# Reshaping a nanobody against metallopeptidase ImmA

The nanobody covered a mostly helical surface of the Bacillota metallopeptidase ImmA, where a hydrophobic patch was bordered by charged side chains and exposed backbone.

Target sequence: MVKLSILTISDIVDSIKKSYDVRNLKELCRDLSIILMYSGMGKTENACKGFFLTHSKIKTITINTDLPELIQNIVLAHELGHAILHKNATSHLFHEFQLFDEVSTLEYEANIFAAEMLLDDDVVLEYLNENYSFFQVASKLNVPVELLDFKFKILKQKGYKLISPINTKNTFLKRDLGGDYYE

Starting nanobody: EVQLVESGGGLVQPGGSLRLSCAASGRTDSIDAMAWFRQAPGQEREFVAGIRLDISFILYADSVRGRFTNSRDNSKNTLYLQMNSLRAEDTAVYYCAASLDNVVLLFKKESFYDYWGQGTLVTVSS

This is the structural model for those sequences.
Amino acid sequence: MVKLSILTISDIVDSIKKSYDVRNLKELCRDLSIILMYSGMGKTENACKGFFLTHSKIKTITINTDLPELIQNIVLAHELGHAILHKNATSHLFHEFQLFDEVSTLEYEANIFAAEMLLDDDVVLEYLNENYSFFQVASKLNVPVELLDFKFKILKQKGYKLISPINTKNTFLKRDLGGDYYE
Amino acid sequence: EVQLVESGGGLVQPGGSLRLSCAASGRTDSIDAMAWFRQAPGQEREFVAGIRLDISFILYADSVRGRFTNSRDNSKNTLYLQMNSLRAEDTAVYYCAASLDNVVLLFKKESFYDYWGQGTLVTVSS
Repeated sequence: MVKLSILTISDIVDSIKKSYDVRNLKELCRDLSIILMYSGMGKTENACKGFFLTHSKIKTITINTDLPELIQNIVLAHELGHAILHKNATSHLFHEFQLFDEVSTLEYEANIFAAEMLLDDDVVLEYLNENYSFFQVASKLNVPVELLDFKFKILKQKGYKLISPINTKNTFLKRDLGGDYYE
Repeated sequence: EVQLVESGGGLVQPGGSLRLSCAASGRTDSIDAMAWFRQAPGQEREFVAGIRLDISFILYADSVRGRFTNSRDNSKNTLYLQMNSLRAEDTAVYYCAASLDNVVLLFKKESFYDYWGQGTLVTVSS
């Protein structure tokens, strides 16, 4: 399975931002002919946060309405990462793949996509130049530290000397159903 | 298999316009993405514009954004590139490319595309 580099994902996101209005991800879904659905899926730690599904050539993203709206938007950016970067990977030809390794790689790429979509380089770097800590920057941006951790991975690949105090799991936005990967 | 045939190239003055066509035939139902690439003499082939056929997703290279428009005629399996405000730097052989049945979308990379046309020459000269 081909892995996307951080810089390749960043270049794709940059192209998207130049071609589409990405300030409202709901409108981006409309522009891309992706059906956006909202459904209560629980508030527990293991509850599904959202998923991207292709059925009969129809592309649908479903977002858990029981999540805070900020988290819903982050999950939407993550699922858009799957829609844009990943074709349906649940083809019957992939049943023999190591599911954890394959899912973890795709989730990493979607998280990189989400971080790049939602966090501008200049805004993050400006806060760091003002000597705010990693946690203070996340607070100032009103985002989970996990998303900022992925953004730091992007900035490090771009040549900035940054150290994240945490190591976020690639699956932090995925729990049970995993869209097409788990059926 | 898929066959791609470009047309519409030619000589045009700076500031002028051309419309390129890429007619696809064969297994066209399996095409996931189509793109235009171009190659100037002595240069590497570069991405110009691309379109995802499974969602309404279109990308442009920075050098052509705002001047070129990618569009598709579904009834004829034809990809169009409307090129406006042409510059000398746009002089190149333009290639149509198509990708089938890929899991990961490396949309701007040559290696992502399985099928290529023969190219059509666009010359922008005074």

All structures and binding outcomes here were computed, and none was measured at the bench. Numbering runs sequentially along each chain, without an antibody scheme, and residues are the nanobody's unless marked as the target's.

## Step 1: D32T, S56G, L105I

I flagged D32T, S56G and L105I as predicted to bind far more loosely than the running best, then the starting design. D32 had formed a salt bridge with target K87, while S56 and L105 had made backbone hydrogen bonds to target L32 and L85, respectively. The variant had no reliable placement, so its contacts were unknown.

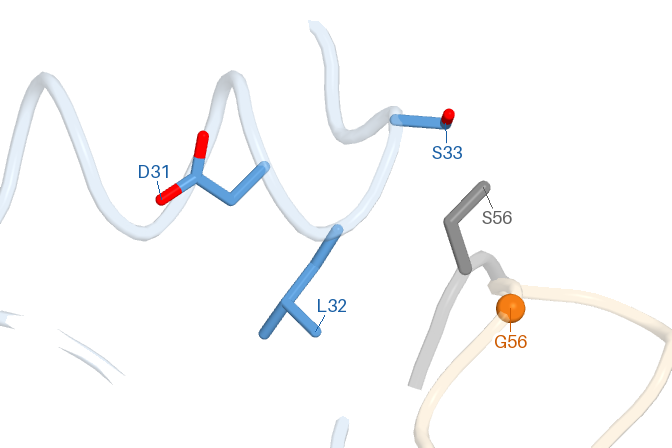
S56G beside target D31, L32 and S33, with the old side chain gray, the new residue orange and target residues blue. Each close-up shows one of several predicted models, with close polar atoms joined by dashes; the discussion ignores those that don't recur across predictions.

## Step 2: D32T, S56T

Predicted binding by the D32T, S56T variant trailed far behind the running best. No dependable complex emerged. Threonine removed the charge facing target K87 and added a branch where S56 had hydrogen-bonded to target S33; either could have mattered.

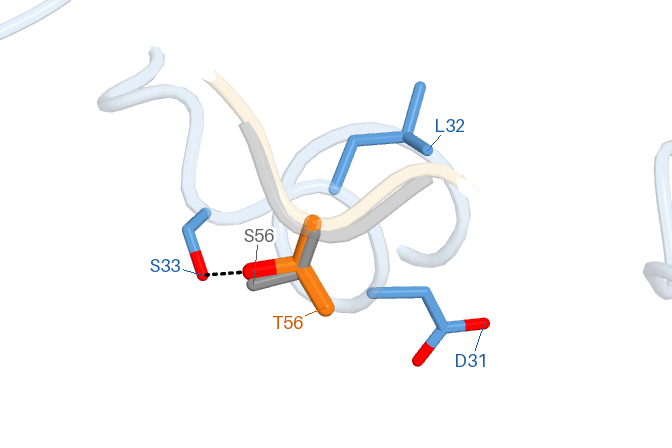
S56T beside target D31, L32 and S33.

## Step 3: S56N, V103D

My reading of the prediction was that S56N with V103D left binding about unchanged, and the running best stayed. N56 kept the hydrogen bonds to target Y20 and S33 but lost target L32. D103 only grazed target L85, whereas valine had rested against target A89. The nanobody shifted, and D101 replaced D32 as the partner of target K87, perhaps compensating.

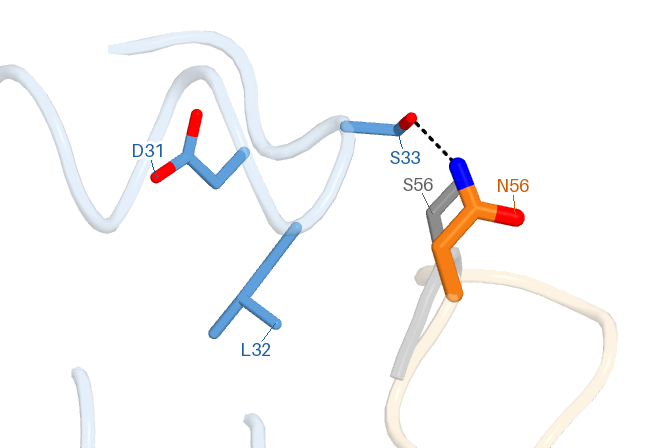
S56N near target D31, L32 and S33.

## Step 4: R52Y, S56Y, F57W

With R52Y, S56Y and F57W swapped in, the nanobody ended up a far weaker predicted binder. R52 had hydrogen-bonded to the backbone of target A83 and I84, and F57 had nestled among target I16, Y20, L32 and I84. Three bulky rings may have overcrowded CDR2, though there was no trustworthy pose to check.

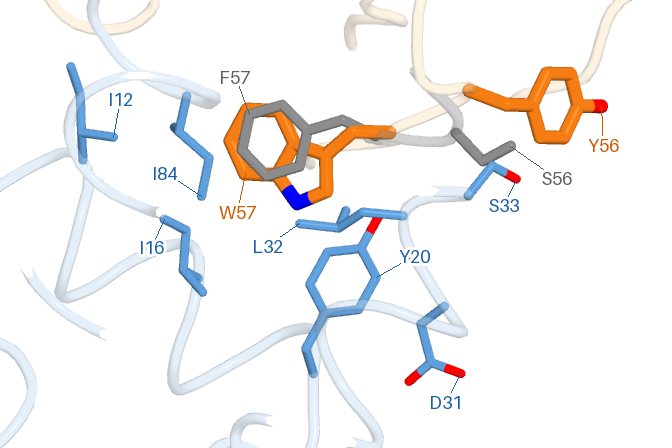
F57W and S56Y laid onto the earlier pose, with target I16, Y20, L32, S33 and I84.

## Step 5: D32W, K108L

The D32W, K108L variant, set against the running best, was modelled as a much weaker binder. It found no convincing position. The swaps removed the charges paired with target K87 and D11, plausibly leaving greasy side chains at polar sites.

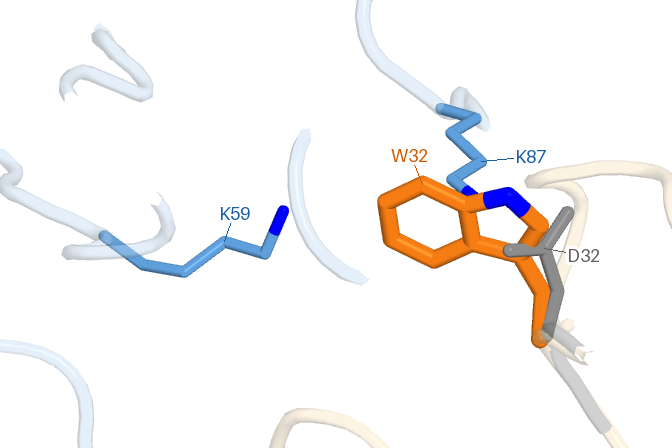
D32W laid onto the earlier pose, with target K59 and K87.

## Step 6: D54E, K108H

D54E with K108H was flagged by the prediction as probably far looser than the running best. D54 had paired with target K59, and K108 with target D11 and S15. The new geometry was uncertain, but histidine, shorter and mostly neutral, seemed a poor substitute for lysine.

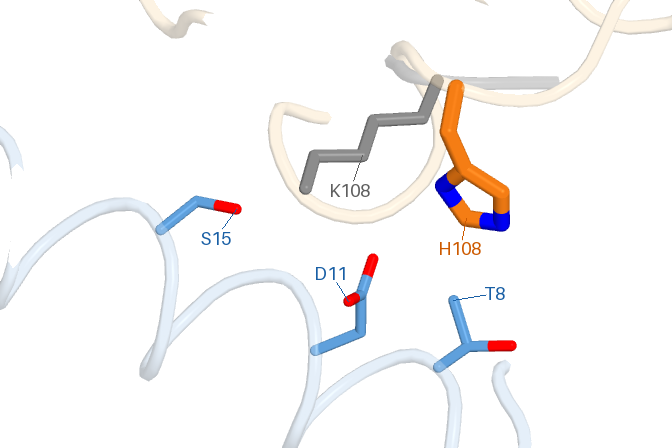
K108H laid onto the earlier pose, with target T8, D11 and S15.

## Step 7: I55W, V103T, K108H

Computed binding by the I55W, V103T, K108H variant fell far short of the running best. I55 had fitted against target L32, I34 and K59, where tryptophan may have been too large. With the lysine also gone and no credible pose, the cause stayed open.

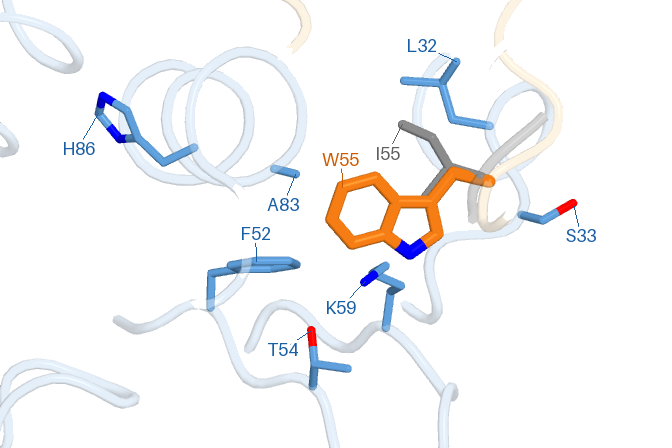
I55W laid onto the earlier pose, with target L32, K59, A83 and H86.

## Step 8: V104A, F107Y

My guess from the model was that V104A with F107Y greatly strengthened binding, and the pair entered the running best. A104 gave up valine's contact with target L4. Where F107 had made no steady contact, Y107 lay against target V2 and L4 and hydrogen-bonded to the former's backbone, suggesting a use for the added hydroxyl.

Nearby, V103 reached target H86 and L106 reached target I12 and L85, although D32 let go of target K87. CDR3 seemed better seated, but neither swap was tested alone.

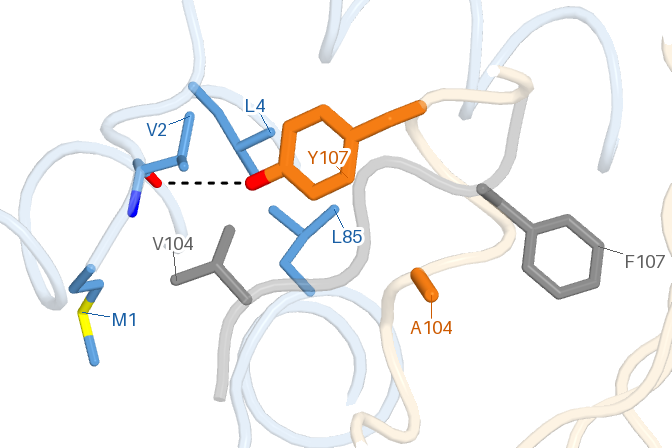
F107Y and V104A with target M1, V2, L4 and L85.

## Step 9: Y107I, F112V

Swapping in Y107I and F112V left a much weaker predicted binder. Both rings had touched target V2, and the smaller aliphatic replacements probably lacked their reach. The variant could not be placed reliably.

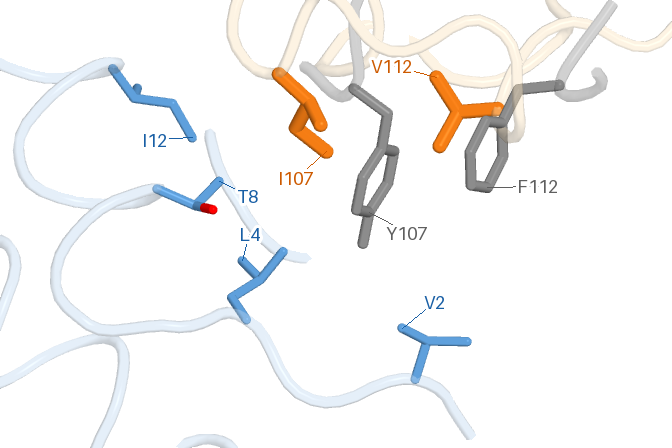
Y107I and F112V with target V2, L4, T8 and I12.

## Step 10: R52S, F57I, N102T

The R52S, F57I, N102T variant, compared with the running best, was computed to bind far more weakly. Serine was probably too short for arginine's bonds to the backbone of target A83 and I84. However, F57 on the hydrophobic patch and N102 near target K87 changed too, and no clear pose separated the effects.

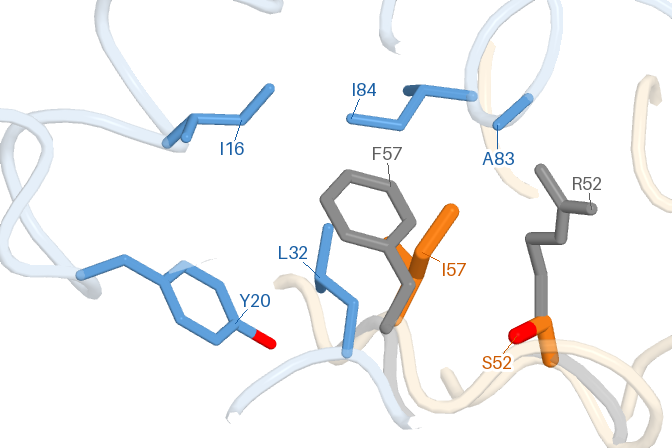
F57I and R52S laid onto the earlier pose, with target I16, Y20, L32, A83 and I84.

## Step 11: I55D, I58E

I flagged I55D with I58E as looser than the running best in the prediction. D55 traded packing against target I34 and K59 for a salt bridge to that lysine, while E58 kept the backbone bond to target Y20. Neighbouring S56 lost its hold on target L32. The new charge pair apparently did not repay the lost packing.

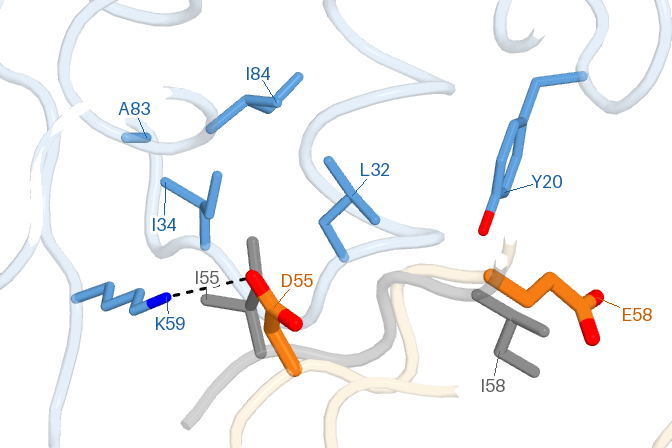
I55D and I58E with target Y20, L32, I34 and K59.

## Step 12: D54E, N102A

Modelled binding by the D54E, N102A variant lagged far behind the running best. E54 kept the salt bridge to target K59, and A102 lost only a glancing touch on target K87, so local contacts explained little. Farther away, gains such as I55 meeting target I84 came with losses, including Y107's hydrogen bond to target V2.

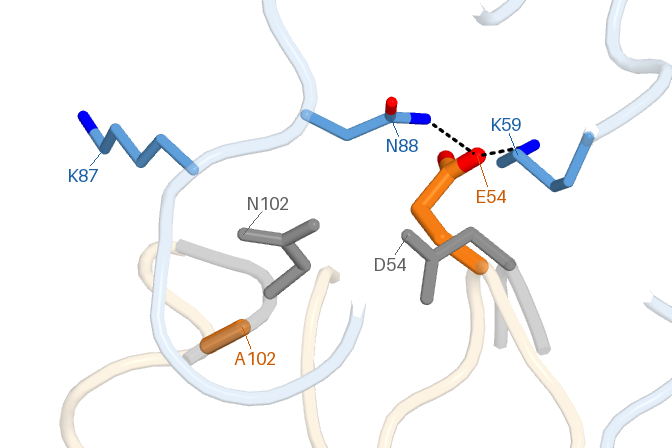
D54E and N102A with target K59, K87 and N88.

## Step 13: F57L, I58H, L105P

My reading was that F57L, I58H and L105P strengthened predicted binding, and all three were carried forward. L57 still covered target Y20 and L32 but no longer target I16 or I84. H58 kept the backbone bond to target Y20, and P105, like the leucine before it, had no steady contact.

K108 gained a hydrogen bond to target S15, while Y107 and F112 left target V2. These contacts did not readily explain the gain; proline may have helped by stiffening CDR3.

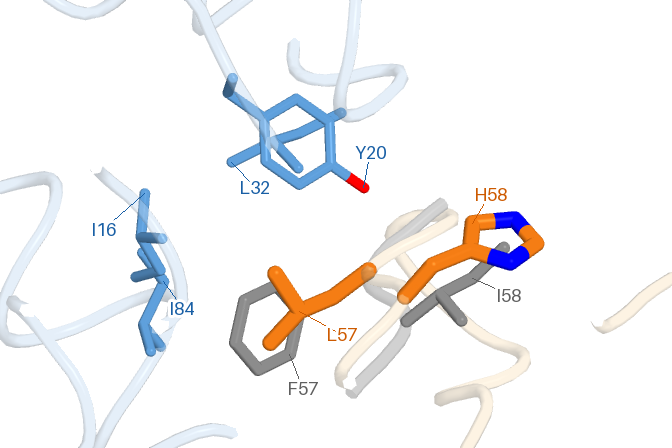
F57L and I58H with target I16, Y20, L32 and I84.

## Step 14: I55E, K108D

Once I55E and K108D were swapped in, the nanobody was expected to bind far more weakly. It had no well-defined pose. One acid replaced a side chain lying against target I34, K59 and I84. The other replaced the lysine bonded to target S15 and may have repelled target D11.

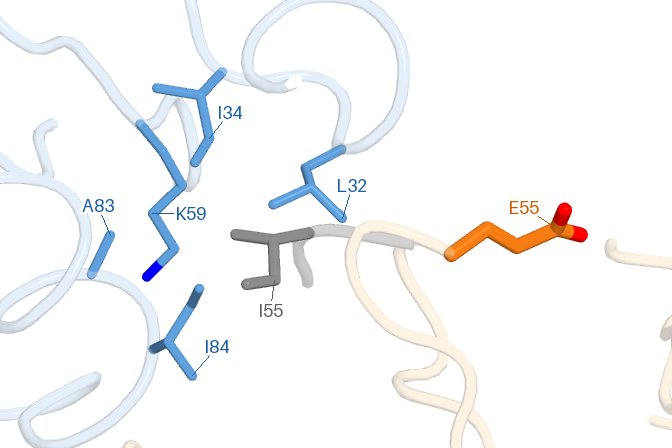
I55E laid onto the earlier pose, with target L32, I34, K59, A83 and I84.

## Step 15: L106H, E110T

The L106H, E110T variant, set against the running best, was a stronger predicted binder and took its place. H106 leaned on target L4, whereas leucine had by then lacked a steady partner. Position 110 had none before or after. N102 gained hydrogen bonds to the backbone of target I84 and L85, and R65 replaced K108 at target S15, so the benefit may have been partly indirect.

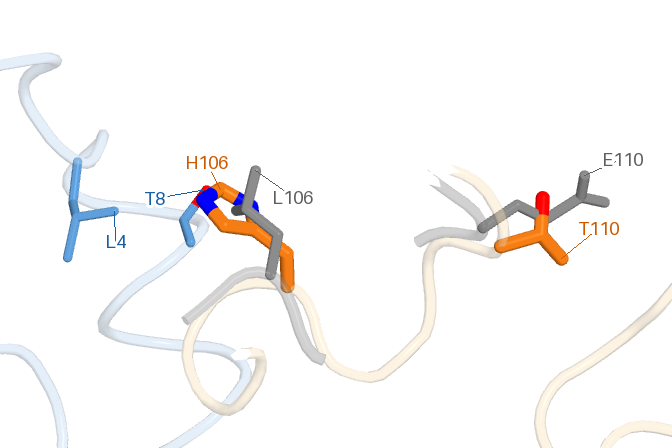
L106H and E110T with target L4 and T8.

## Step 16: L59F, K108G

L59F with K108G was flagged as far looser than the running best in the model. F59 settled against target S15, which leucine had only brushed, but G108 lost the salt bridge to target D11. The recently gained hydrogen bonds from R65 and N102 also vanished, suggesting a wider loosening.

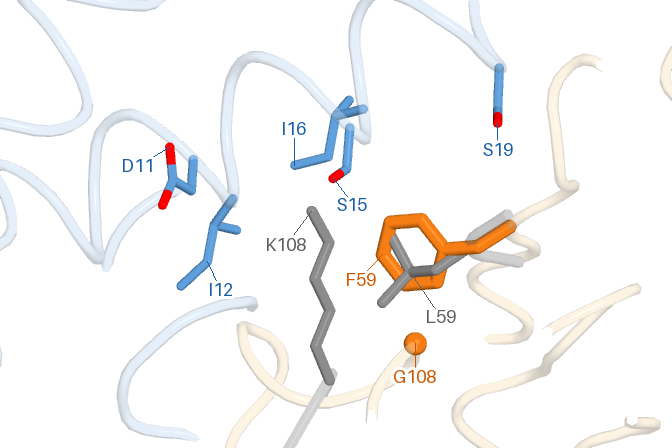
L59F and K108G with target D11, I12, S15, I16 and S19.

## What this target wants from a binder

The overall best came from step 15 and carried F57L, I58H, V104A, L105P, L106H, F107Y and E110T. It was predicted to bind far better than the start, with a confidently modelled interface.

Final nanobody: EVQLVESGGGLVQPGGSLRLSCAASGRTDSIDAMAWFRQAPGQEREFVAGIRLDISLHLYADSVRGRFTNSRDNSKNTLYLQMNSLRAEDTAVYYCAASLDNVAPHYKKTSFYDYWGQGTLVTVSS

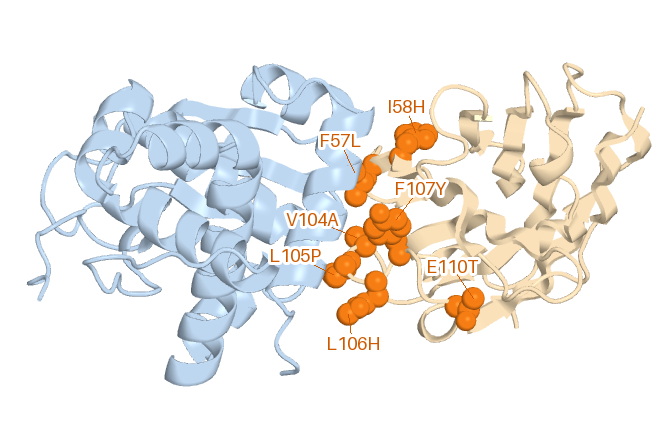
The final complex, with the target pale blue, the nanobody pale orange and side chains differing from the start as orange spheres.

The predictions favored medium-sized hydrophobic side chains in CDR2, with I55 against target I34 and K59, and L57 against target I16 and L32. Hydrogen bonds surrounded them: R52 and N102 reached the backbone of target A83 to L85, while positions 56 and 58 held target Y20 through their own backbones.

They also favored complementary charges at the rim: D32 and D54 by target K87 and K59, framework D62 by target K18, and K108 by target D11. In CDR3 they preferred a small residue at 104 followed by rings, with P105 and H106 on target L4, and Y107 finally on target I12 and hydrogen-bonded to target D11.

The predictions disfavored every variant that replaced R52 or K108, lengthened D54, or put an acid or tryptophan at 55. Because swaps always came in groups, each single-position preference remains an inference.